The starting design is an antibody Fv that lies across a helical face of a heavy metal sensor signal transduction histidine kinase from Candidatus Woykebacteria, possibly a single domain of that protein. Every structure here is a model, and every effect on binding is predicted, not measured.

Target: MKKLLIEWKHFDKEGETCSRCNETGVHIKQSIRELKTPLLKKGIEIQLRETKLTEDQMDKSNSLLFNGVPIEDVLNEVSVLRNTCNSCGDLTGNPCECRAVQTDNVTHDDIPKEIVKQAILSSIS

Starting Fv: VH: EVQLVESGGGLVQPGGSLRLSCAASGYTDEVVQMNWVRQAPGKGLEWVGMILYIIDVTRYNQKFKDRFTISVDKSKNTLYLQMNSLRAEDTAVYYCARGDIVEHPYGMVYWGQGTLVTVSS VL: DIQMTQSPSSLSASVGDRVTITCRASKTIYDRLAWYQQKPGKAPKLLIYSASSLLSGVPSRFSGSGSGTDFTLTISSLQPEDFATYYCQQADLFSSTFGQGTKVEIK

Co-folded model of the target and the binder:
Amino acid sequence: MKKLLIEWKHFDKEGETCSRCNETGVHIKQSIRELKTPLLKKGIEIQLRETKLTEDQMDKSNSLLFNGVPIEDVLNEVSVLRNTCNSCGDLTGNPCECRAVQTDNVTHDDIPKEIVKQAILSSIS
Amino acid sequence: EVQLVESGGGLVQPGGSLRLSCAASGYTDEVVQMNWVRQAPGKGLEWVGMILYIIDVTRYNQKFKDRFTISVDKSKNTLYLQMNSLRAEDTAVYYCARGDIVEHPYGMVYWGQGTLVTVSS
Amino acid sequence: DIQMTQSPSSLSASVGDRVTITCRASKTIYDRLAWYQQKPGKAPKLLIYSASSLLSGVPSRFSGSGSGTDFTLTISSLQPEDFATYYCQQADLFSSTFGQGTKVEIK
């Protein structure tokens, strides 16, 4: 049985995740639900690990890794940037930036389900 | 054994449309990448686009994005290529090809024999 | 988009020769590269996937090497059936690009 460990790193404050990060979390869980049975038939078990970050680690918030490999290294045409993250700013009371992904010159503040599923399929190779 | 059979090629006038089919038979799998690849007479291979069968995600060579559409009918195990606004330079043999994402990463193991599309007045 | 540049465009060789074909990607593609053989009037045939993995049934005289941006297909001792056109291909689950091909001709 081969394993795929998906690690999602996100900032939490007192049990709350910012809405932007929460959307990525929803997309990850939906993607796992959709791919779990087909991949199990191929001898692959998906495991999700959530890593809660502190405020001083905000620049790493909304990071997604596949067996330790960041999504931008799993998918050749995905890049990462940071941009203004109002929902994390509302939680901390300070200006903050969150990780975003860019594909085809389109910036995604939350990681779309399509991108998450493609990364899962690419990482099981 | 997996077999891929393309059909629907033929002669079409510039500006016309054509839908190609690729029927898959034999051992079927849903964790696959289905591709269209074309080859103009005397030229090299050119990737047209693909669909990730299990998640219904399509991607295209930017050259064709506005004119070509890839779809699949899973009940028939059939891949389609809808080609619109055809031009003389679209004259080529069109292949479908299957990649096995888990077993043979980044390679198209199974190919059809191709179907010829001729765009001419 | 990722561009794939193949060298040489053609070569002439004799049976028994060692043949080397190179492929360069415009940015790193890690090991996400395949090699194909194509004979006239036929569909391409996969030789090597994941840069260096030989497909079952392909003769062991074929080998692939490289990672990142520079890749090589080697035929250790050319046989009569190896005169064909060879293509490299990068692929991930977003896009794919073929090199322009290398025609291997009898000397």
């Amino acid at each position: 049985m081969k394993k795929l460990l998906i690690e999602w790193k996100h900032f939490d404050k007192e049990g709350e995740t910012c809405s932007r990060c929460n959307e990525t979390g929803v997309h990850i869980k939906q993607s796992i639900r959709e791919l779990k049975t087909p991949l199990l038939k191929k001898g692959i078990e998906i495991q999700l690990r959530e890593t809660k970050l502190t405020e001083d680690q905000m620049d790493k918030s909304n990071s997604l890794l596949f067996n330790g490999v960041p999504i931008e290294d799993v998918l050749n045409e995905v890049s990462v940037l940071r941009n203004t993250c109002n929902s994390c700013g509302d939680l901390t009371g300070n200006p903050c930036e969150c990780r975003a992904v860019q594909t085809d010159n389109v910036t995604h503040d939350d990681i779309p389900k399509e991108i998450v599923k493609q990364a899962i399929l690419s990482s099981i190779s | 054994e997996v077999q891929l059979v393309e059909s629907g090629g033929g002669l079409v006038q510039p500006g016309g449309s054509l839908r190609l089919s690729c029927a898959a038979s034999g051992y079927t799998d849903e964790v696959v990448q289905m591709n269209w690849v074309r080859q103009a007479p005397g030229k090299g291979l050119e990737w047209v686009g693909m669909i990730l069968y299990i998640i219904d995600v399509t991607r295209y060579n930017q050259k064709f994005k506005d004119r070509f559409t890839i779809s699949v009918d899973k009940s028939k195990n059939t891949l389609y290529l809808q080609m619109n606004s055809l031009r003389a330079e679209d004259t080529a043999v069109y292949y479908c090809a299957r990649g096995d994402i888990v077993e043979h990463p980044y390679g198209m193991v199974y190919w059809g024999q191709g179907t010829l599309v001729t765009v001419s007045s | 988009d990722i561009q794939m540049t193949q060298s040489p465009s053609s070569l002439s060789a004799s049976v028994g020769d060692r043949v080397t074909i190179t492929c360069r990607a415009s940015k790193t593609i890690y090991d996400r590269l395949a090699w194909y053989q194509q004979k006239p009037g036929k569909a391409p045939k996969l030789l090597i996937y994941s840069a260096s993995s030989l497909l079952s049934g392909v003769p062991s005289r074929f080998s692939g090497s490289g990672s990142g941006t520079d890749f090589t297909l080697t035929i250790s001792s050319l046989q009569p059936e190896d005169f064909a056109t060879y293509y490299c291909q990068q692929a991930d689950l977003f896009s794919s690009t073929f090199g322009q091909g290398t025609k291997v001709e009898i000397k």

Numbering runs sequentially along each chain. Antibody residues are marked heavy or light, and unmarked ones belong to the target.

Heavy Val31, Ile54, Ile55, Ile101 and Val102 cover a largely hydrophobic patch that includes Leu35, Pro38, Leu39, Ile44, Leu121 and Ile124. At its edges, heavy Asp29 and Glu103 form salt bridges with Lys42, and heavy Arg59 forms one with Glu114. The light chain meets the stretch from Asp73 to Val78, with light Leu93 and Phe94 also reaching Gln118.

The first candidate combines heavy E103D, at one of the Lys42 salt bridges, with light Y30G, which removes a ring that hydrogen-bonds to Asp73. Predicted affinity rises, and this becomes the parent. Heavy Asp103 keeps the bridge, while light Gly30 makes no lasting contact and heavy Val57 and Arg59 leave Glu114. A shorter acid may hold Lys42 with less flexibility to lose, though either mutation could be responsible.

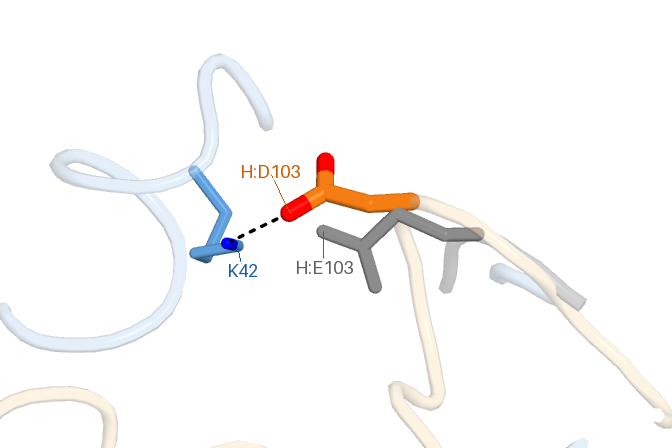
Heavy E103D beside Lys42, with the old side chain in gray, the new one in orange and target residues in blue. In every panel, a dashed line is a polar contact in that particular model; the text follows the consensus of the predictions, so the two can differ.

Next come heavy I55F, I101L and V102K. Heavy Ile55 rests against Lys117, Gln118 and Leu121, heavy Ile101 against Ile124 and Ser125, and heavy Val102 against Lys42 and Ile44. The candidate ranks far lower, with no reliable docking arrangement. The ring may crowd the helix, or the new lysine may be repelled by Lys42.

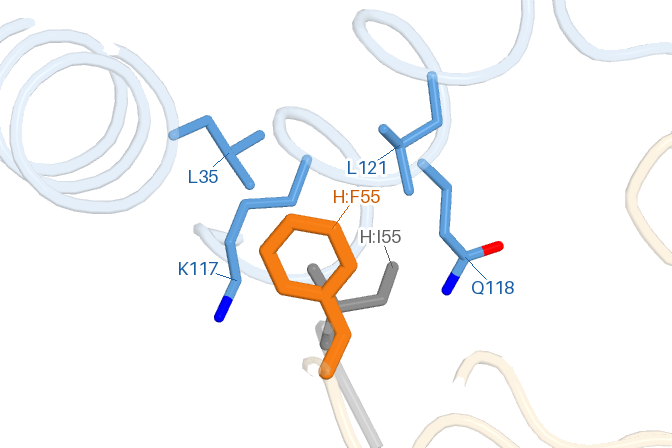
Heavy I55F laid onto the parent's pose, near Leu35, Lys117, Gln118 and Leu121.

Heavy V31L enlarges a CDR-H1 side chain touching Pro38, Leu39 and Lys42. Computed binding goes down. The leucine reaches the same residues, but heavy Ile54 loses Pro38 and heavy Asp29 lies less closely along Lys42. In this setting the extra bulk seems to disturb its neighbours.

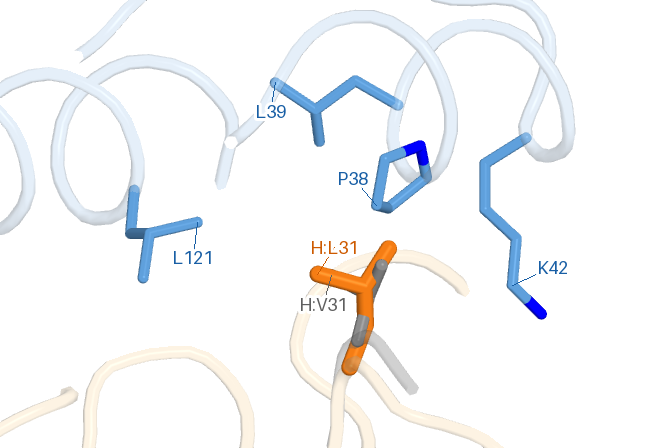
Heavy V31L among Pro38, Leu39, Lys42 and Leu121.

Heavy V31L then returns alongside heavy V57L, at a contact with Gln118, and heavy D100N, at a residue with no persistent contact. The modelled interface improves, and all three mutations enter the parent. Heavy Leu31 lies against Leu39 and Lys42, heavy Leu57 keeps Gln118, and heavy Asn100 grazes Lys42. Heavy Ile101 also gains Leu121. Since heavy V31L alone was unfavourable, the gain presumably needs one or both companions, perhaps through a change in how CDR-H3 settles.

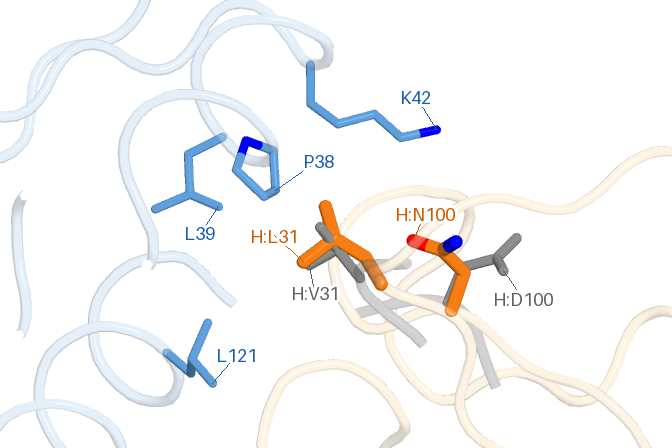
Heavy V31L and D100N with Pro38, Leu39, Lys42 and Leu121.

Heavy L31P, I55F and I101T alter the contacts with Leu39 and Lys42, with Lys117 and Leu121, and with Leu121, respectively. This candidate ranks far below the parent and has no dependable pose. Proline constrains the backbone and threonine brings a hydroxyl to a hydrophobic surface. Heavy I55F is also suspect, having now appeared in both candidates without a clear pose.

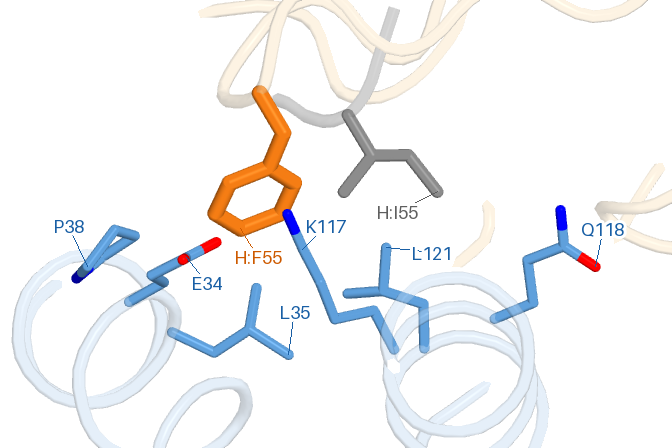
Heavy I55F with Glu34, Leu35, Pro38, Lys117, Gln118 and Leu121.

In the parent, heavy Arg59 pairs with Glu77 and hydrogen-bonds to Gln118. With heavy R59K, predicted affinity is essentially unchanged, so the parent stays. Lysine keeps the salt bridge and gives up the hydrogen bond, which suggests that the bond adds little.

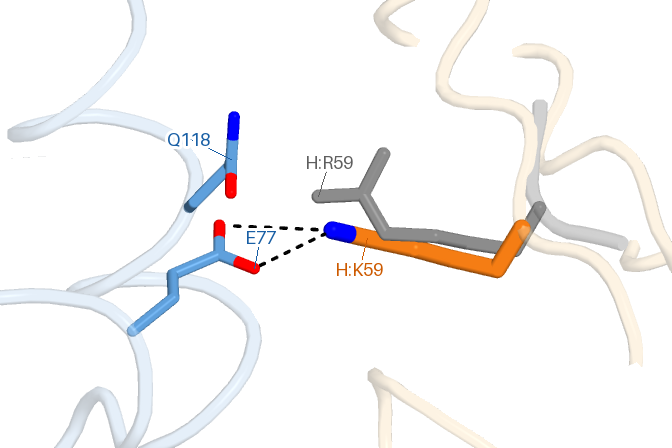
Heavy R59K near Glu77 and Gln118.

Another candidate carries heavy D29W, heavy I101V and light L93A. Heavy Asp29 bridges to Lys42, heavy Ile101 touches Leu121, and light Leu93 covers Gln118, Leu121 and Ser122. Computed binding goes down sharply. The pose shifts, the tryptophan finds no stable partner and the alanine only brushes Ser122, although heavy Val101 reaches Leu121 and Ile124. Losing a salt bridge and hydrophobic cover together is the likely cost.

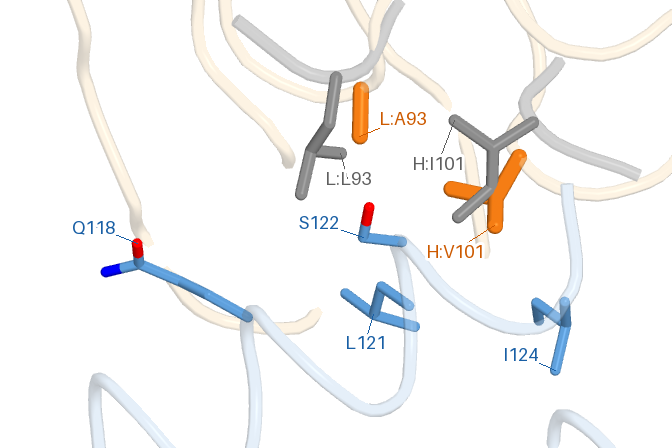
Light L93A and heavy I101V with Gln118, Leu121, Ser122 and Ile124.

Heavy I55K changes only the isoleucine lying against Lys117 and Leu121. Predicted affinity falls steeply, and no convincing complex emerges. The mutation would put a positive charge beside another lysine and against a hydrophobic side chain. Together with the phenylalanine candidates, this points to a site that needs a compact aliphatic residue.

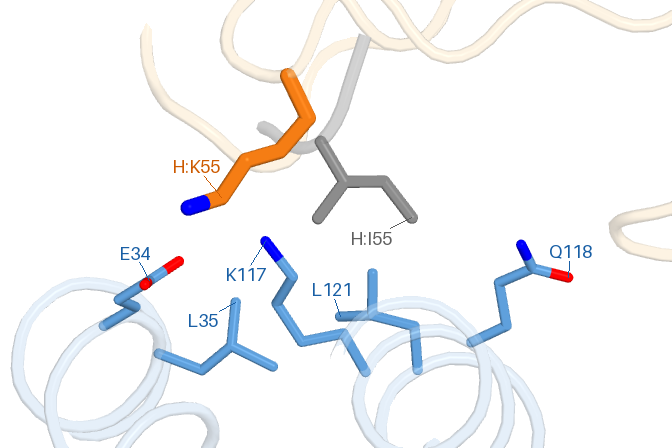
Heavy I55K laid onto the parent's pose, near Leu35, Lys117, Gln118 and Leu121.

Heavy L57V restores the original valine at the Gln118 contact, while light D92N neutralises a residue that just reaches Asn76. The candidate ranks about level with the parent and is not kept. Neither new residue holds a contact, heavy Ile54 gains Leu121, and heavy Tyr106 leaves Ser125. Both mutated positions look peripheral, which hints that heavy D100N mattered more than heavy V57L earlier.

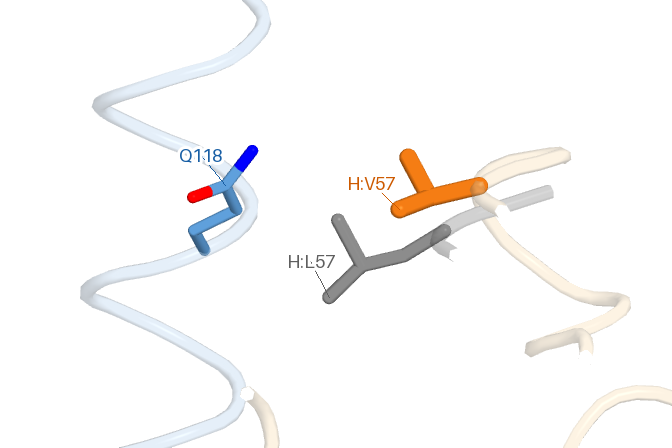
Heavy L57V beside Gln118.

Heavy Y27S and L31S replace a tyrosine at the fringe of Lys42 and the leucine against Leu39 and Lys42. The modelled interface deteriorates badly. Heavy Ser27 is out of contact, and heavy Ser31 loses Leu39 and only skims Lys42. Small polar side chains probably leave Leu39 and the lysine's hydrocarbon stem uncovered, and the tyrosine may also have supported the loop.

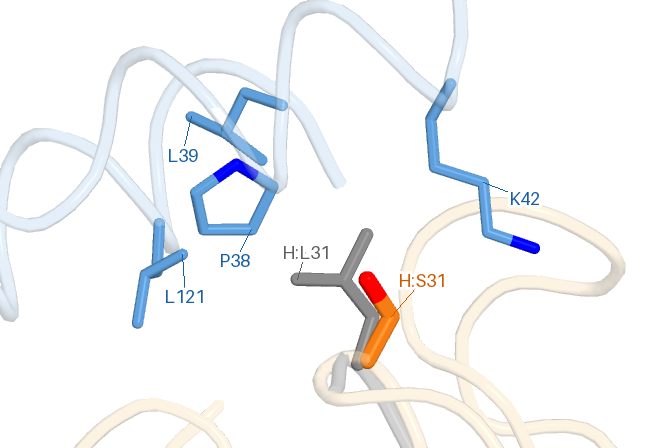
Heavy L31S with Pro38, Leu39, Lys42 and Leu121.

Heavy Y106H changes a CDR-H3 ring that lies against Ser125 and hydrogen-bonds to it. Computed binding goes up, making this the new parent. The histidine stays on Ser125 without the hydrogen bond. Heavy Ile54 gains Leu121, heavy Ile101 gains Ile124 and heavy Pro105 gains Ser125, while heavy Val102 and light Leu93 shed some contacts. The smaller ring may let CDR-H3 sit closer to the end of the helix.

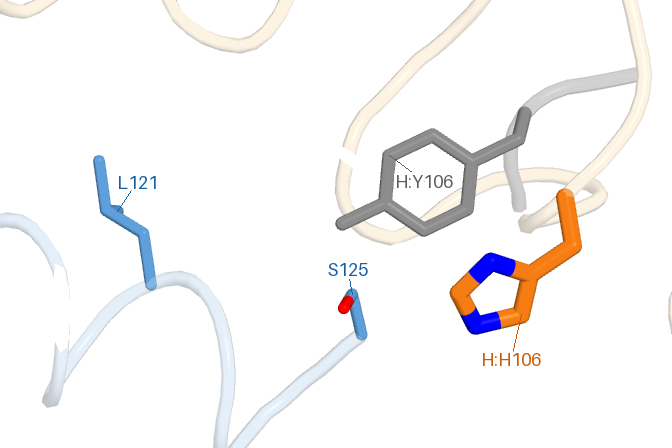
Heavy Y106H near Leu121 and Ser125.

Light Phe94 nestles among Leu75, Gln118 and Ser122, and light F94W enlarges it. Predicted affinity falls. The indole keeps Gln118 but trades Leu75 and Ser122 for Glu77 and Ile115, as though it cannot fit where the phenyl ring sat.

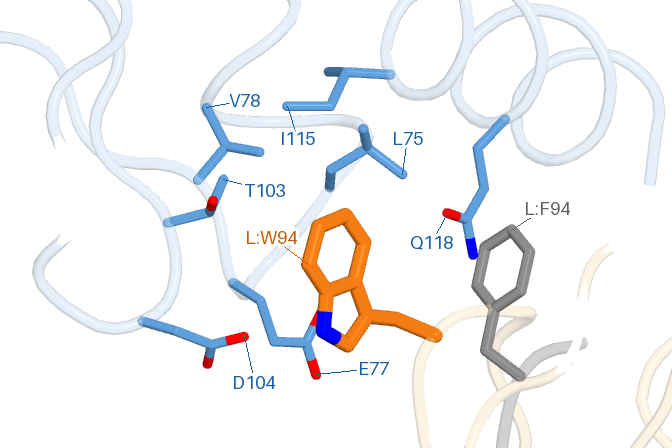
Light F94W with Leu75, Glu77, Ile115 and Gln118.

Light F94I changes the same ring, together with heavy D29T at the Lys42 salt bridge and heavy L52N at a marginal contact with Leu121. The candidate ranks much lower. Light Ile94 touches only Glu77, heavy Thr29 loses Lys42, and heavy Asn52 remains marginal. A salt bridge from heavy Glu30 to Lys41 also disappears. The blame cannot be divided, but both replacements for light Phe94 abandon Leu75 and Ser122, suggesting that shape matters there.

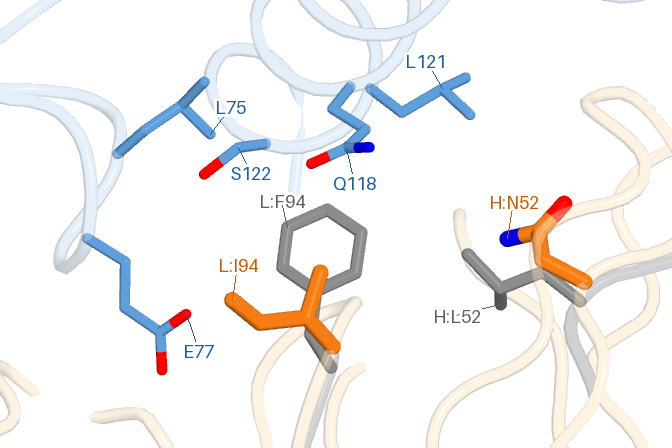
Light F94I and heavy L52N with Leu75, Glu77, Gln118, Leu121 and Ser122.

Heavy L52Y and I101F put aromatic rings at that marginal Leu121 contact and in place of the isoleucine spanning Leu121, Ile124 and Ser125. The modelled interface deteriorates severely. Heavy Tyr52 has no lasting contact and heavy Phe101 retains only Leu121. Heavy Pro105 leaves Ser125, and the Lys41 bridge is lost. The rings may be too bulky for the loops to seat closely.

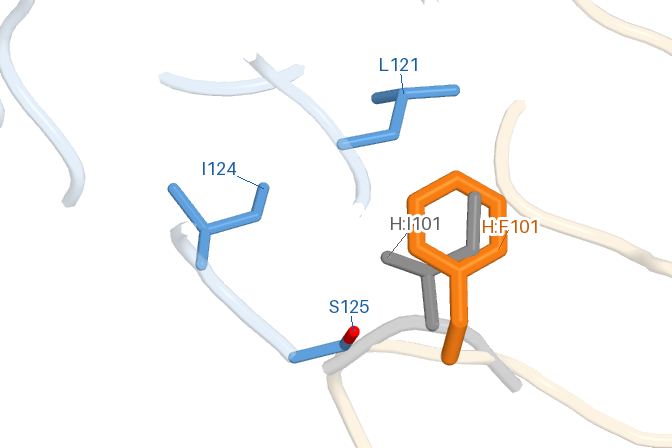
Heavy I101F with Leu121, Ile124 and Ser125.

Heavy E30W replaces the glutamate that lies on Pro38 and pairs with Lys41, and light R32N shortens an arginine that scarcely reaches Asn76. Computed binding goes down. Neither new side chain engages the target, and heavy Asp29 lies less closely along Lys42. The missing salt bridge is the likelier cause, since the arginine had little contact to lose.

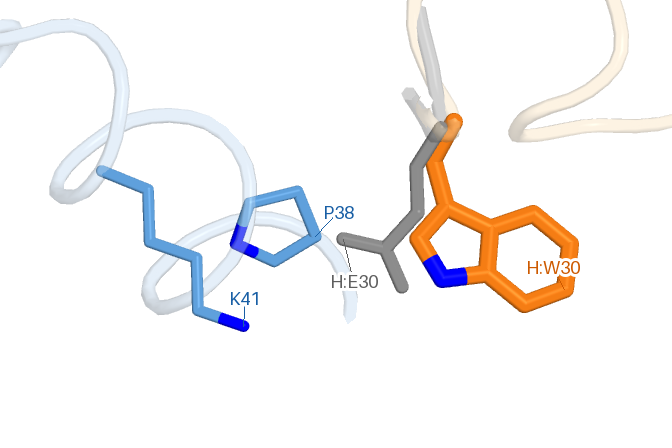
Heavy E30W beside Pro38 and Lys41.

The best design is therefore the parent made by heavy Y106H, which also carries heavy V31L, V57L, D100N and E103D and light Y30G. It ranks far higher than the start, and its interface is modelled with confidence.

Final Fv: VH: EVQLVESGGGLVQPGGSLRLSCAASGYTDELVQMNWVRQAPGKGLEWVGMILYIIDLTRYNQKFKDRFTISVDKSKNTLYLQMNSLRAEDTAVYYCARGNIVDHPHGMVYWGQGTLVTVSS VL: DIQMTQSPSSLSASVGDRVTITCRASKTIGDRLAWYQQKPGKAPKLLIYSASSLLSGVPSRFSGSGSGTDFTLTISSLQPEDFATYYCQQADLFSSTFGQGTKVEIK

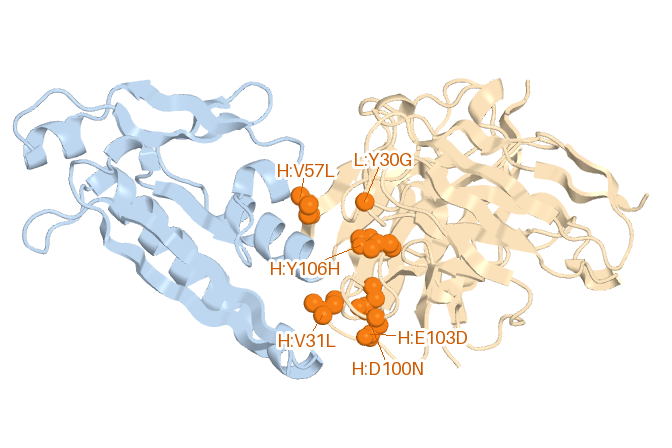
The whole final complex, with the target in pale blue, the antibody in pale orange and side chains that differ from the start as orange spheres.

For this target, the predictions favour a close-fitting aliphatic centre with acids along its lysine-rich edge. Heavy Ile54, Ile55, Ile101 and light Leu93 surround Leu121, heavy Val102 meets Ile44, and heavy Leu31 covers Leu39, though that leucine was favoured only alongside heavy V57L and D100N. Heavy Asp29 and Asp103 pair with Lys42, and heavy Glu30 with Lys41. Single mutations give the firmest preferences: isoleucine over lysine at heavy 55, histidine over tyrosine at heavy 106, and phenylalanine over tryptophan at light 94. Heavy 59 accepts either arginine or lysine, and heavy 57 and light 92 appear tolerant. The predictions argue against positive charge at heavy 55 and, less directly because the mutations came in groups, against aromatic bulk at heavy 55 or 101, small or polar residues on the hydrophobic patch, and removal of the CDR-H1 acids.